# A nanobody against a twin-arginine translocation signal domain-containing protein

The target is a twin-arginine translocation signal domain-containing protein from Halogeometricum borinquense.

Target sequence: MKRRTFITGAVGVGVIAVGGTSAAYVFDQSKENSKEKVAKDVPESVEEVKPLAEAFHKRISPHFDDVRVFISRDGEIIMEYATNTKSQSALNTEFSQIAAEYADVAADYKPTTLSMVTGPVQGIVPVSSLKAYLRDDINKKAFLQTIQVTDVERNNNR

Starting nanobody, numbered sequentially along the chain: QVQLQESGGGLVQAGGSLRLSCAASGTISFLDPMGWYRQAPGKEREFVATILLNTIPKYADSVKGRFTISRDNAKNTVYLQMNSLKPEDTAVYYCAVRGARARRFQYWGQGTQVTVSS

Here is the predicted structure of the unmutated complex.
Amino acid sequence: MKRRTFITGAVGVGVIAVGGTSAAYVFDQSKENSKEKVAKDVPESVEEVKPLAEAFHKRISPHFDDVRVFISRDGEIIMEYATNTKSQSALNTEFSQIAAEYADVAADYKPTTLSMVTGPVQGIVPVSSLKAYLRDDINKKAFLQTIQVTDVERNNNR
Amino acid sequence: QVQLQESGGGLVQAGGSLRLSCAASGTISFLDPMGWYRQAPGKEREFVATILLNTIPKYADSVKGRFTISRDNAKNTVYLQMNSLKPEDTAVYYCAVRGARARRFQYWGQGTQVTVSS
Repeated sequence: MKRRTFITGAVGVGVIAVGGTSAAYVFDQSKENSKEKVAKDVPESVEEVKPLAEAFHKRISPHFDDVRVFISRDGEIIMEYATNTKSQSALNTEFSQIAAEYADVAADYKPTTLSMVTGPVQGIVPVSSLKAYLRDDINKKAFLQTIQVTDVERNNNR
Repeated sequence: QVQLQESGGGLVQAGGSLRLSCAASGTISFLDPMGWYRQAPGKEREFVATILLNTIPKYADSVKGRFTISRDNAKNTVYLQMNSLKPEDTAVYYCAVRGARARRFQYWGQGTQVTVSS
């Protein structure tokens, strides 16, 4: 199988199984990585993020279709899901709603960047703005306005 | 199934401008990237520009600064504003659509001729 690194910056060395398409793979995958077992090859940056990623997955997965949550080698969280929105405006509102839920969960953990990926589009919640919001340095409106909407890099024969 | 119809091609002098349009019909999503490719005689089809949503364009280096892609998702229509045209821009221009989860562009129009005379 050729690695499917194009869906996320999750492609890196050694943390996530090839393909990056496995929903909740990092959390459920490791039969060797059961809740009491820690894989020795998992970088500390990923281990530090696992509690947040699991809490976020639990919070968000009942509300969206095809939810998969990954952790990149740099310890960033990627949520891959299928949007049911029909316009860019509705998608932006949805990203804001997910980001708000993420911020609520992240208040209890070490925060990291979240990427919300649906098809070729990603919305990025930068850790810098998340931290500023959690510290009350900026309000919720200002925080949500920092979401960056960009193209997910995709491998193709074009 | 997606059907694509280009319009706006023609003959123009070097330095001039043209605006291409492509209307898409059928099963298309606002998440489906749309784009423009071109093929000059005896050459392979080459990338010109793509747009995701109506806010995320990409351009081939040869057209950056001269061409602008835009999209109206309500009309499922993509546009290519071509300014400062050069004889090297002479080609058949094709509109293309890629499914949101597809790896490559799957649907193509029949093309519209752009001819730039010196």

Every structure and binding outcome here is a computed prediction, not a measurement.

## The CDR2 and CDR3 loops

Problem: How should the L53K variant rank in predicted binding against the reference, the best design so far?

Solution: Below the reference, which remains the starting design. The binder's Leu53 rests against the target's Gln88 and Val121, whereas the lysine variant finds no reliable pose. A charged side chain probably suits this partly nonpolar spot poorly.

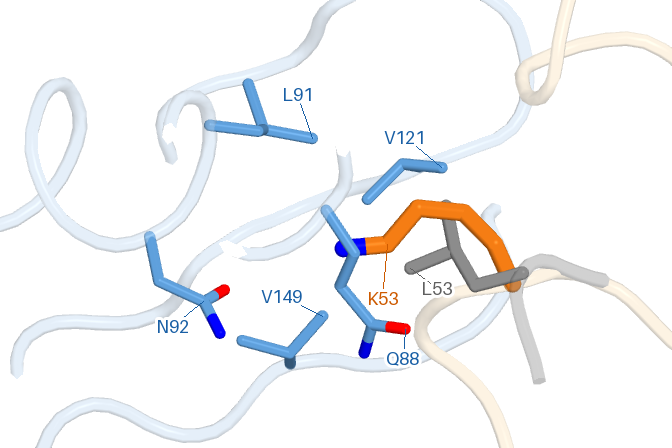
L53K overlaid on the earlier pose near Gln88, Leu91 and Val121, with the old side chain gray, the new one orange and target residues blue. Only one of the repeated predictions is pictured each time, with dashes for its possible hydrogen bonds; the description keeps to bonds found in a majority of the models.

Problem: Does R101H/R104P make the binder less effective in the model?

Solution: Yes, less effective. In CDR3, Arg101 only grazes the target's Ala82 and Arg104 has no lasting partner, so their contacts hardly explain why the variant's placement becomes uncertain. Proline restricts the backbone and may distort the loop.

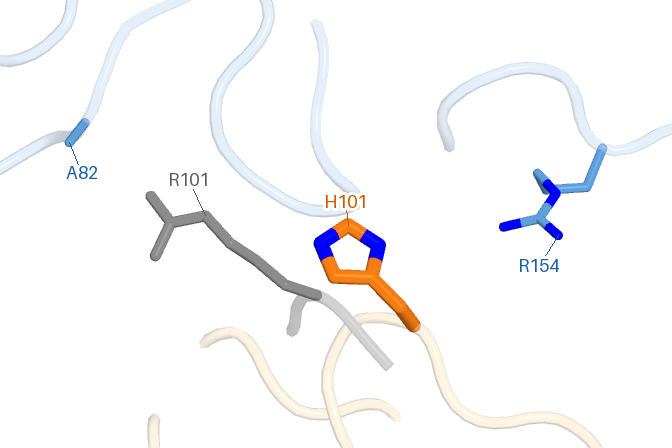
R101H beside the target's Ala82 and Arg154.

Problem: How does the R101D/R104G variant compare with the reference in predicted affinity?

Solution: It falls short, with no dependable pose. Again there is little direct contact to lose. Replacing both arginines with aspartate and glycine makes CDR3 less positive and more flexible, and either effect could matter.

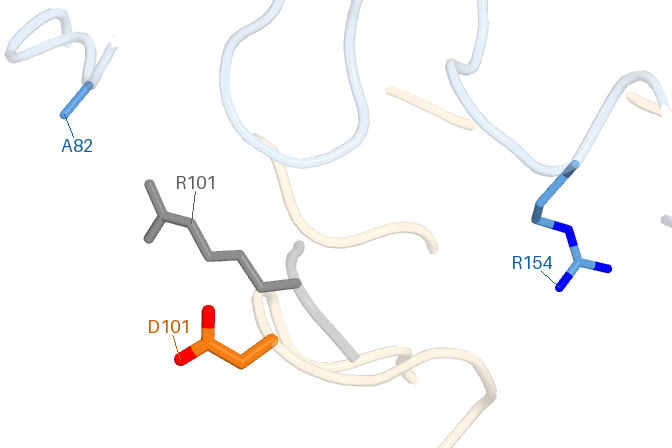
R101D with the target's Ala82 and Arg154.

Problem: What does F30I/I56F/R98I/A100L do to modelled affinity?

Solution: Lowers it, and the complex is no longer convincingly placed. In the reference, Phe30 in CDR1 lies along the target's Thr85, Lys86, Ser87, Gln88 and Leu91. The binder's Ile56 meets Val149 and Thr150, its Ala100 sits against Pro120, and its Arg98 brushes that same proline. Trading away the broad aromatic ring is a plausible cause, but no single substitution can be blamed.

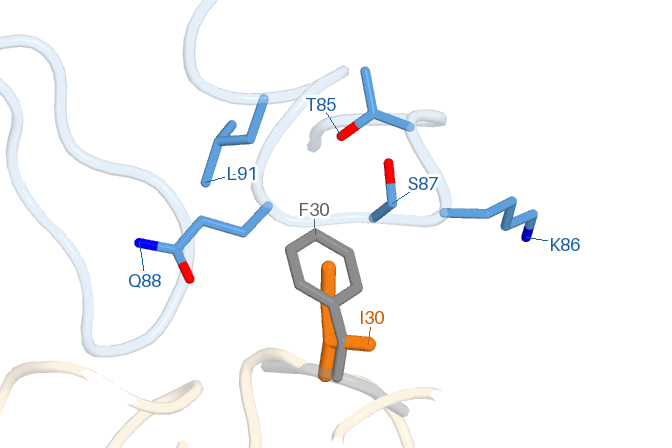
F30I overlaid on the earlier pose, by the target's Thr85 to Gln88 and Leu91.

Problem: Compare the A100K variant with the reference: which is predicted to bind more tightly?

Solution: The reference. The binder's small Ala100 fits against the target's Pro120, and with lysine the model cannot settle on a pose. A proline ring offers no charge to pair with, so the long, positive side chain is probably a poor match.

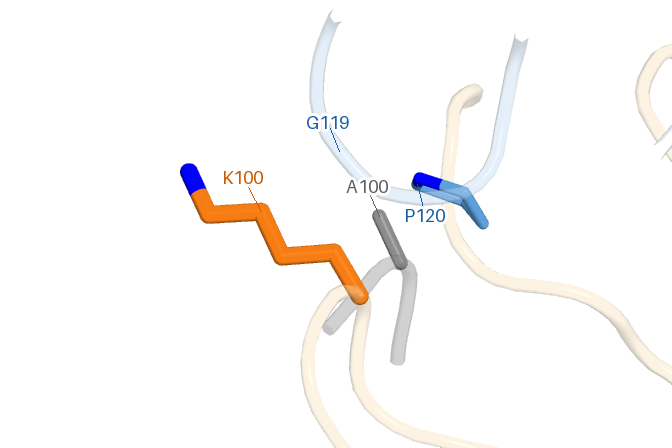
A100K next to the target's Gly119 and Pro120.

Problem: Briefly, I56V/K58N/R101G/R103K and predicted binding?

Solution: Improves it greatly, and this variant becomes the reference. The pose shifts. In CDR2, Val56 keeps the contact with the target's Val149 but not Thr150, while Asn58 gives up the salt bridge Lys58 made with Asp151 and just reaches Arg154. In CDR3, Gly101 has no steady partner, and Lys103 forms a salt bridge with the target's Glu153, where Arg103 only skimmed Asn155.

Elsewhere, the binder's Leu31 gains contact with Pro120 as its Ala100 loses it. Its Tyr37 hydrogen-bonds to the backbone of the target's Asn157, and its Thr50 bonds to that residue too. The gain seems to come from reseating the whole interface, and no one substitution can claim it.

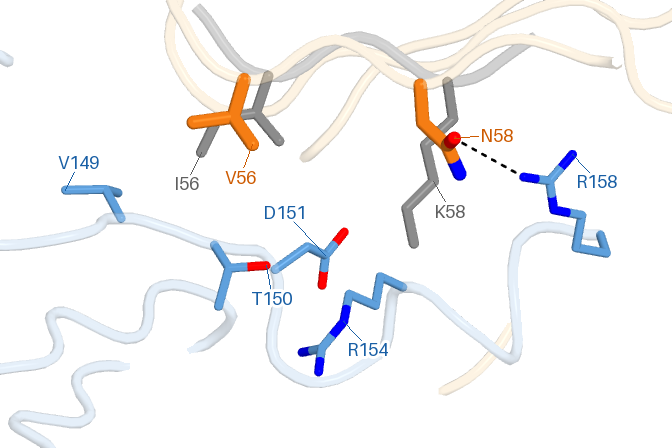
I56V and K58N near the target's Val149, Thr150, Asp151, Arg154 and Arg158.

## In and around CDR2

Problem: Where should the Y59F variant rank against the reference in predicted binding?

Solution: About level, so the binder keeps Tyr59. The tyrosine has no stable contact, and phenylalanine merely brushes the target's Arg158. The hydroxyl appears to contribute little.

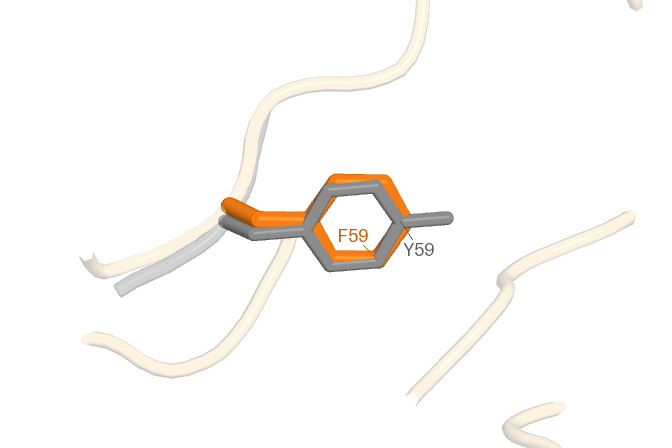
Y59F, with no target residue close enough to draw.

Problem: Is L53Y expected to render the binder less effective?

Solution: Yes, far less effective. The binder's Leu53 still lies against the target's Gln88 and Val121, and tyrosine leaves the variant without a credible pose. Since lysine also fares badly here, the site probably favors a compact, nonpolar side chain over a longer one with a polar tip.

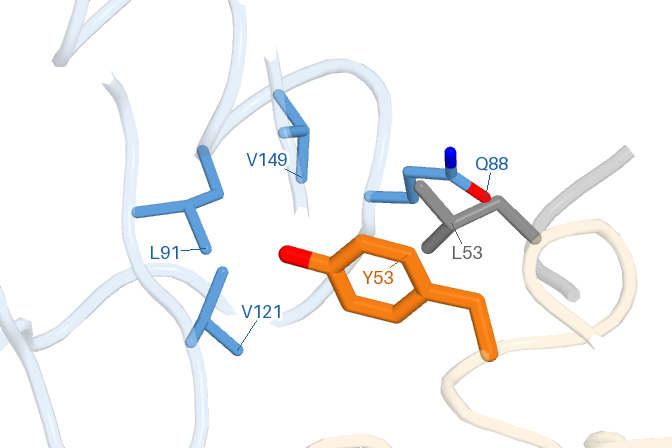
L53Y among the target's Gln88, Leu91, Val121 and Val149.

Problem: How does the Y59K variant measure up to the reference in computed affinity?

Solution: It matches closely, and the reference stays. The binder's Lys59 only grazes the target's Arg158, and its Leu53 loses contact with Val121 at no evident cost. Position 59 accepts both a ring and a charge, as befits a residue at the edge of the interface.

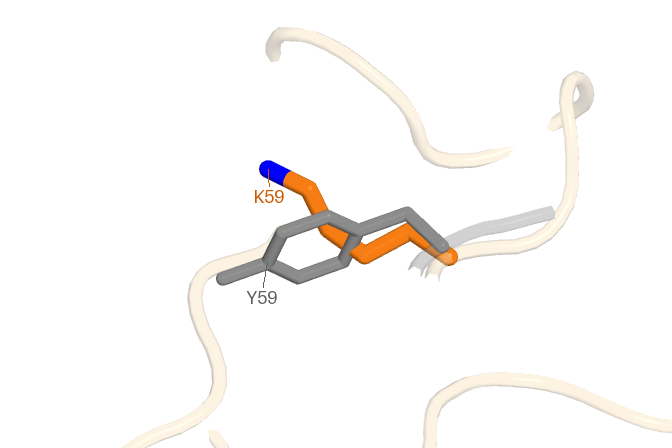
Y59K, with no target residue near enough to appear.

Problem: What does F30Y/P33L/T50I/R98K do to predicted affinity?

Solution: Lowers it sharply, leaving no trustworthy pose. Each replaced residue has a job in the reference. The binder's Phe30 covers the target's Thr85 to Gln88 and Leu91, its Pro33 rests on Pro120, and its Thr50 hydrogen-bonds to Asn157. Its Arg98 now forms a salt bridge with Asp151, leans on Glu153 and also bonds to Asn157. Lysine keeps the charge but lacks arginine's broad bonding group, though any of these substitutions could be responsible.

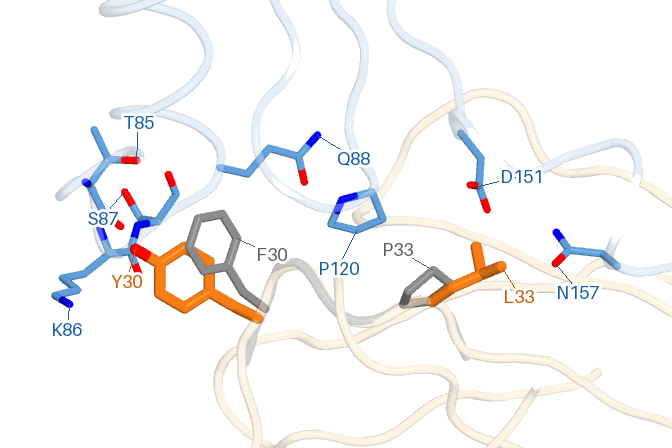
F30Y and P33L overlaid on the earlier pose, with target residues including Thr85 to Gln88 and Pro120.

Problem: Between the T50N variant and the reference, which binds more tightly in the model?

Solution: The reference, by a wide margin. The binder's Thr50 both touches and hydrogen-bonds to the target's Asn157, while asparagine makes only a glancing contact with Asn155. Its larger amide may fit poorly where a short hydroxyl side chain sits well.

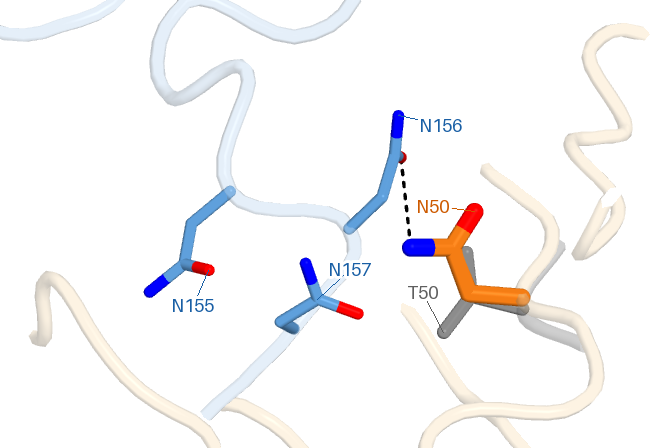
T50N beside the target's Asn155, Asn156 and Asn157.

## The CDR1 and CDR3 contacts

Problem: In short, L31M and modelled binding?

Solution: Improves it, and the variant becomes the reference. The binder's Leu31 in CDR1 contacts the target's Pro120, and methionine keeps that contact while reaching Thr83, Leu91 and Val121. Its longer, unbranched side chain probably fills this largely nonpolar patch more completely.

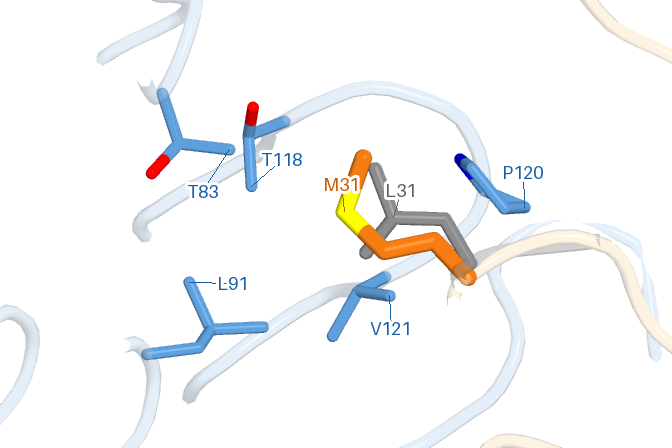
L31M among the target's Thr83, Leu91, Thr118, Pro120 and Val121.

Problem: How should R98S/K103R/R104L/F105V rank against the reference in expected binding?

Solution: Far below it, with no reliable placement. In the reference, the binder's Arg98 and Lys103 form salt bridges with the target's Asp151 and Glu153, respectively. Its Arg104 hydrogen-bonds to the backbone of Asn156, and its Phe105 lies against Asn157. Together the substitutions likely loosen CDR3's hold on this stretch, though their shares cannot be separated.

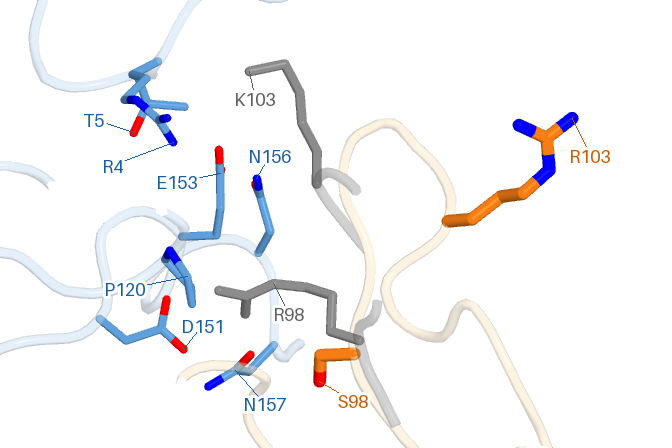
K103R and R98S overlaid on the earlier pose, with target residues including Asp151, Glu153, Asn156 and Asn157.

Problem: Does K103E leave the binder less effective, as predicted?

Solution: Yes, less effective. The binder's Glu103 still touches the target's Glu153, but the salt bridge gives way to neighboring negative charges. Its backbone hydrogen-bonds to Asn156, while the binder's Phe30 loses contact with Thr85. This lone substitution is good evidence that position 103 prefers a positive charge.

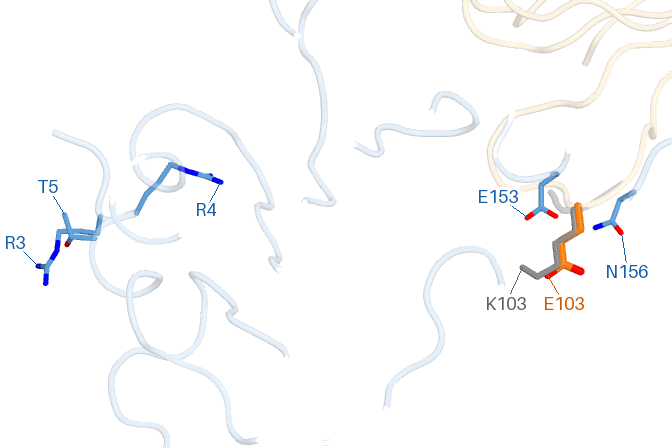
K103E near the target's Glu153, Asn156 and Arg3 to Thr5.

Problem: How does the G101E/R104P variant compare with the reference in modelled affinity?

Solution: It falls far short and has no settled pose. The binder's Gly101 has no regular partner, but its Arg104 bonds to the backbone of the target's Asn156. Losing that bond may matter, as may stiffening CDR3 by removing a glycine and adding a proline.

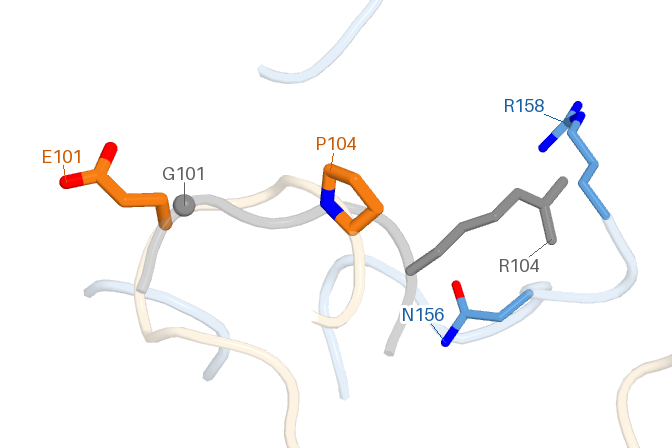
R104P and G101E with the target's Asn156 and Arg158.

Problem: What is F30K/P33F predicted to do to affinity?

Solution: Lowers it steeply, and the model cannot place the binder with confidence. Lysine replaces the flat Phe30 ring that covers the target's Thr85 to Gln88 and Leu91. Bulky phenylalanine replaces the compact Pro33 that meets the target's Pro120. Either could spoil the fit of CDR1.

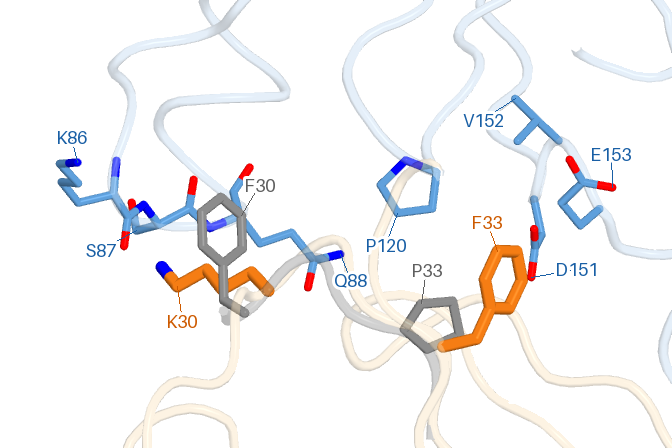
F30K and P33F overlaid on the earlier pose, with target residues including Lys86, Ser87, Gln88 and Pro120.

## Around the target's Gln88, Asp151 and Asn157

Problem: Compare the T50S/N54E variant with the reference: which is expected to bind more tightly?

Solution: The T50S/N54E variant, which becomes the reference. In CDR2, Ser50 drops the contact Thr50 made with the target's Asn157. Glu54 keeps its backbone hydrogen bond to the target's Gln88 but loses the additional bond Asn54 made there. Those losses do not explain the gain.

The binder's framework residue Tyr37, however, now presses against the target's Asn157 and Arg158 and hydrogen-bonds to the Arg158 backbone. A smaller residue 50 may let this segment settle closer, which would also fit the poor result with asparagine, but neither substitution is tested alone.

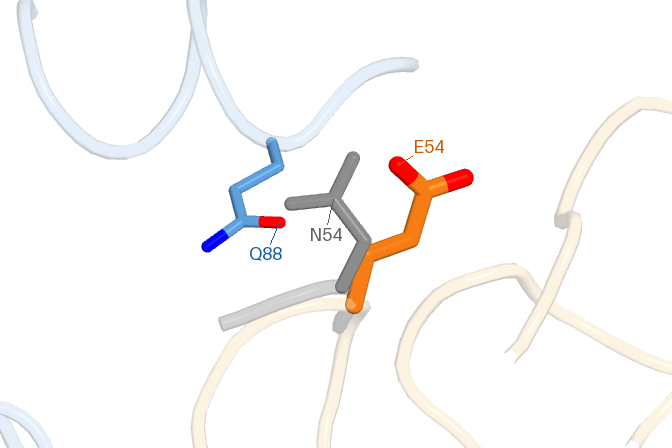
N54E next to the target's Gln88.

Problem: Briefly, T55S/R98L and computed binding?

Solution: Impairs it severely, with no convincing pose, so the reference stands. The binder's Thr55 hydrogen-bonds to the target's Gln88, and its Arg98 pairs with Asp151 while touching Glu153. Serine keeps a hydroxyl, whereas leucine cannot form a salt bridge. That makes R98L the likelier cause, although the step does not isolate it.

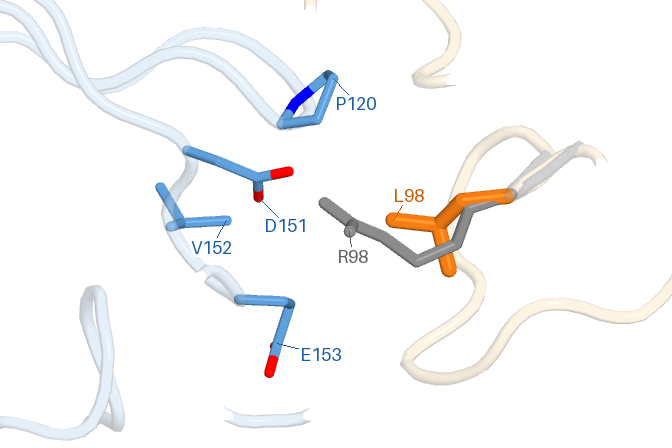
R98L overlaid on the earlier pose, near the target's Pro120, Asp151, Val152 and Glu153.

## What this target wants from a binder

The best design overall carries L31M/T50S/N54E/I56V/K58N/R101G/R103K. It is predicted to bind far better than the start, with a confidently modelled interface.

Final sequence: QVQLQESGGGLVQAGGSLRLSCAASGTISFMDPMGWYRQAPGKEREFVASILLETVPNYADSVKGRFTISRDNAKNTVYLQMNSLKPEDTAVYYCAVRGAGAKRFQYWGQGTQVTVSS

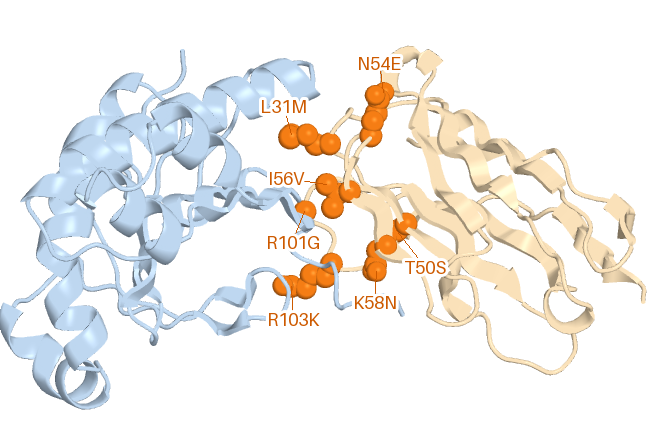
The whole final complex, with the target pale blue, the binder pale orange and side chains that differ from the start as orange spheres.

The predictions favor well-fitted nonpolar side chains over the target's Leu91, Pro120, Val121 and Val149 and their neighbors. The binder supplies an aromatic Phe30, a flexible Met31, a compact Pro33 and the aliphatic Leu52, Leu53 and Val56. Single substitutions support methionine at 31 and leucine at 53, while the case for Phe30 and Pro33 rests on their contacts and on combined changes. Alongside them, the binder's Thr55 and the backbone of its Glu54 hydrogen-bond to the target's Gln88.

The target's acidic Asp151 and Glu153 favor positive partners, here the binder's Arg98 and Lys103. Every variant that replaces Arg98 is predicted to bind worse, though each has other substitutions too. Farther along, the target's tail offers backbone hydrogen bonds, at Arg154 to the binder's Asn58, at Asn156 to its Lys103, and at Asn157 and Arg158 to its Tyr37. The binder's Phe47 also lies against Asn157, and a small serine or threonine appears to suit position 50.

On the binder, the predictions argue against lysine or tyrosine at 53, asparagine at 50, glutamate at 103 and, in the starting pose, lysine at 100. Proline at 104 is also suspect, though seen only in combination. Position 59 tolerates both replacements tried, but neither brings a predicted gain.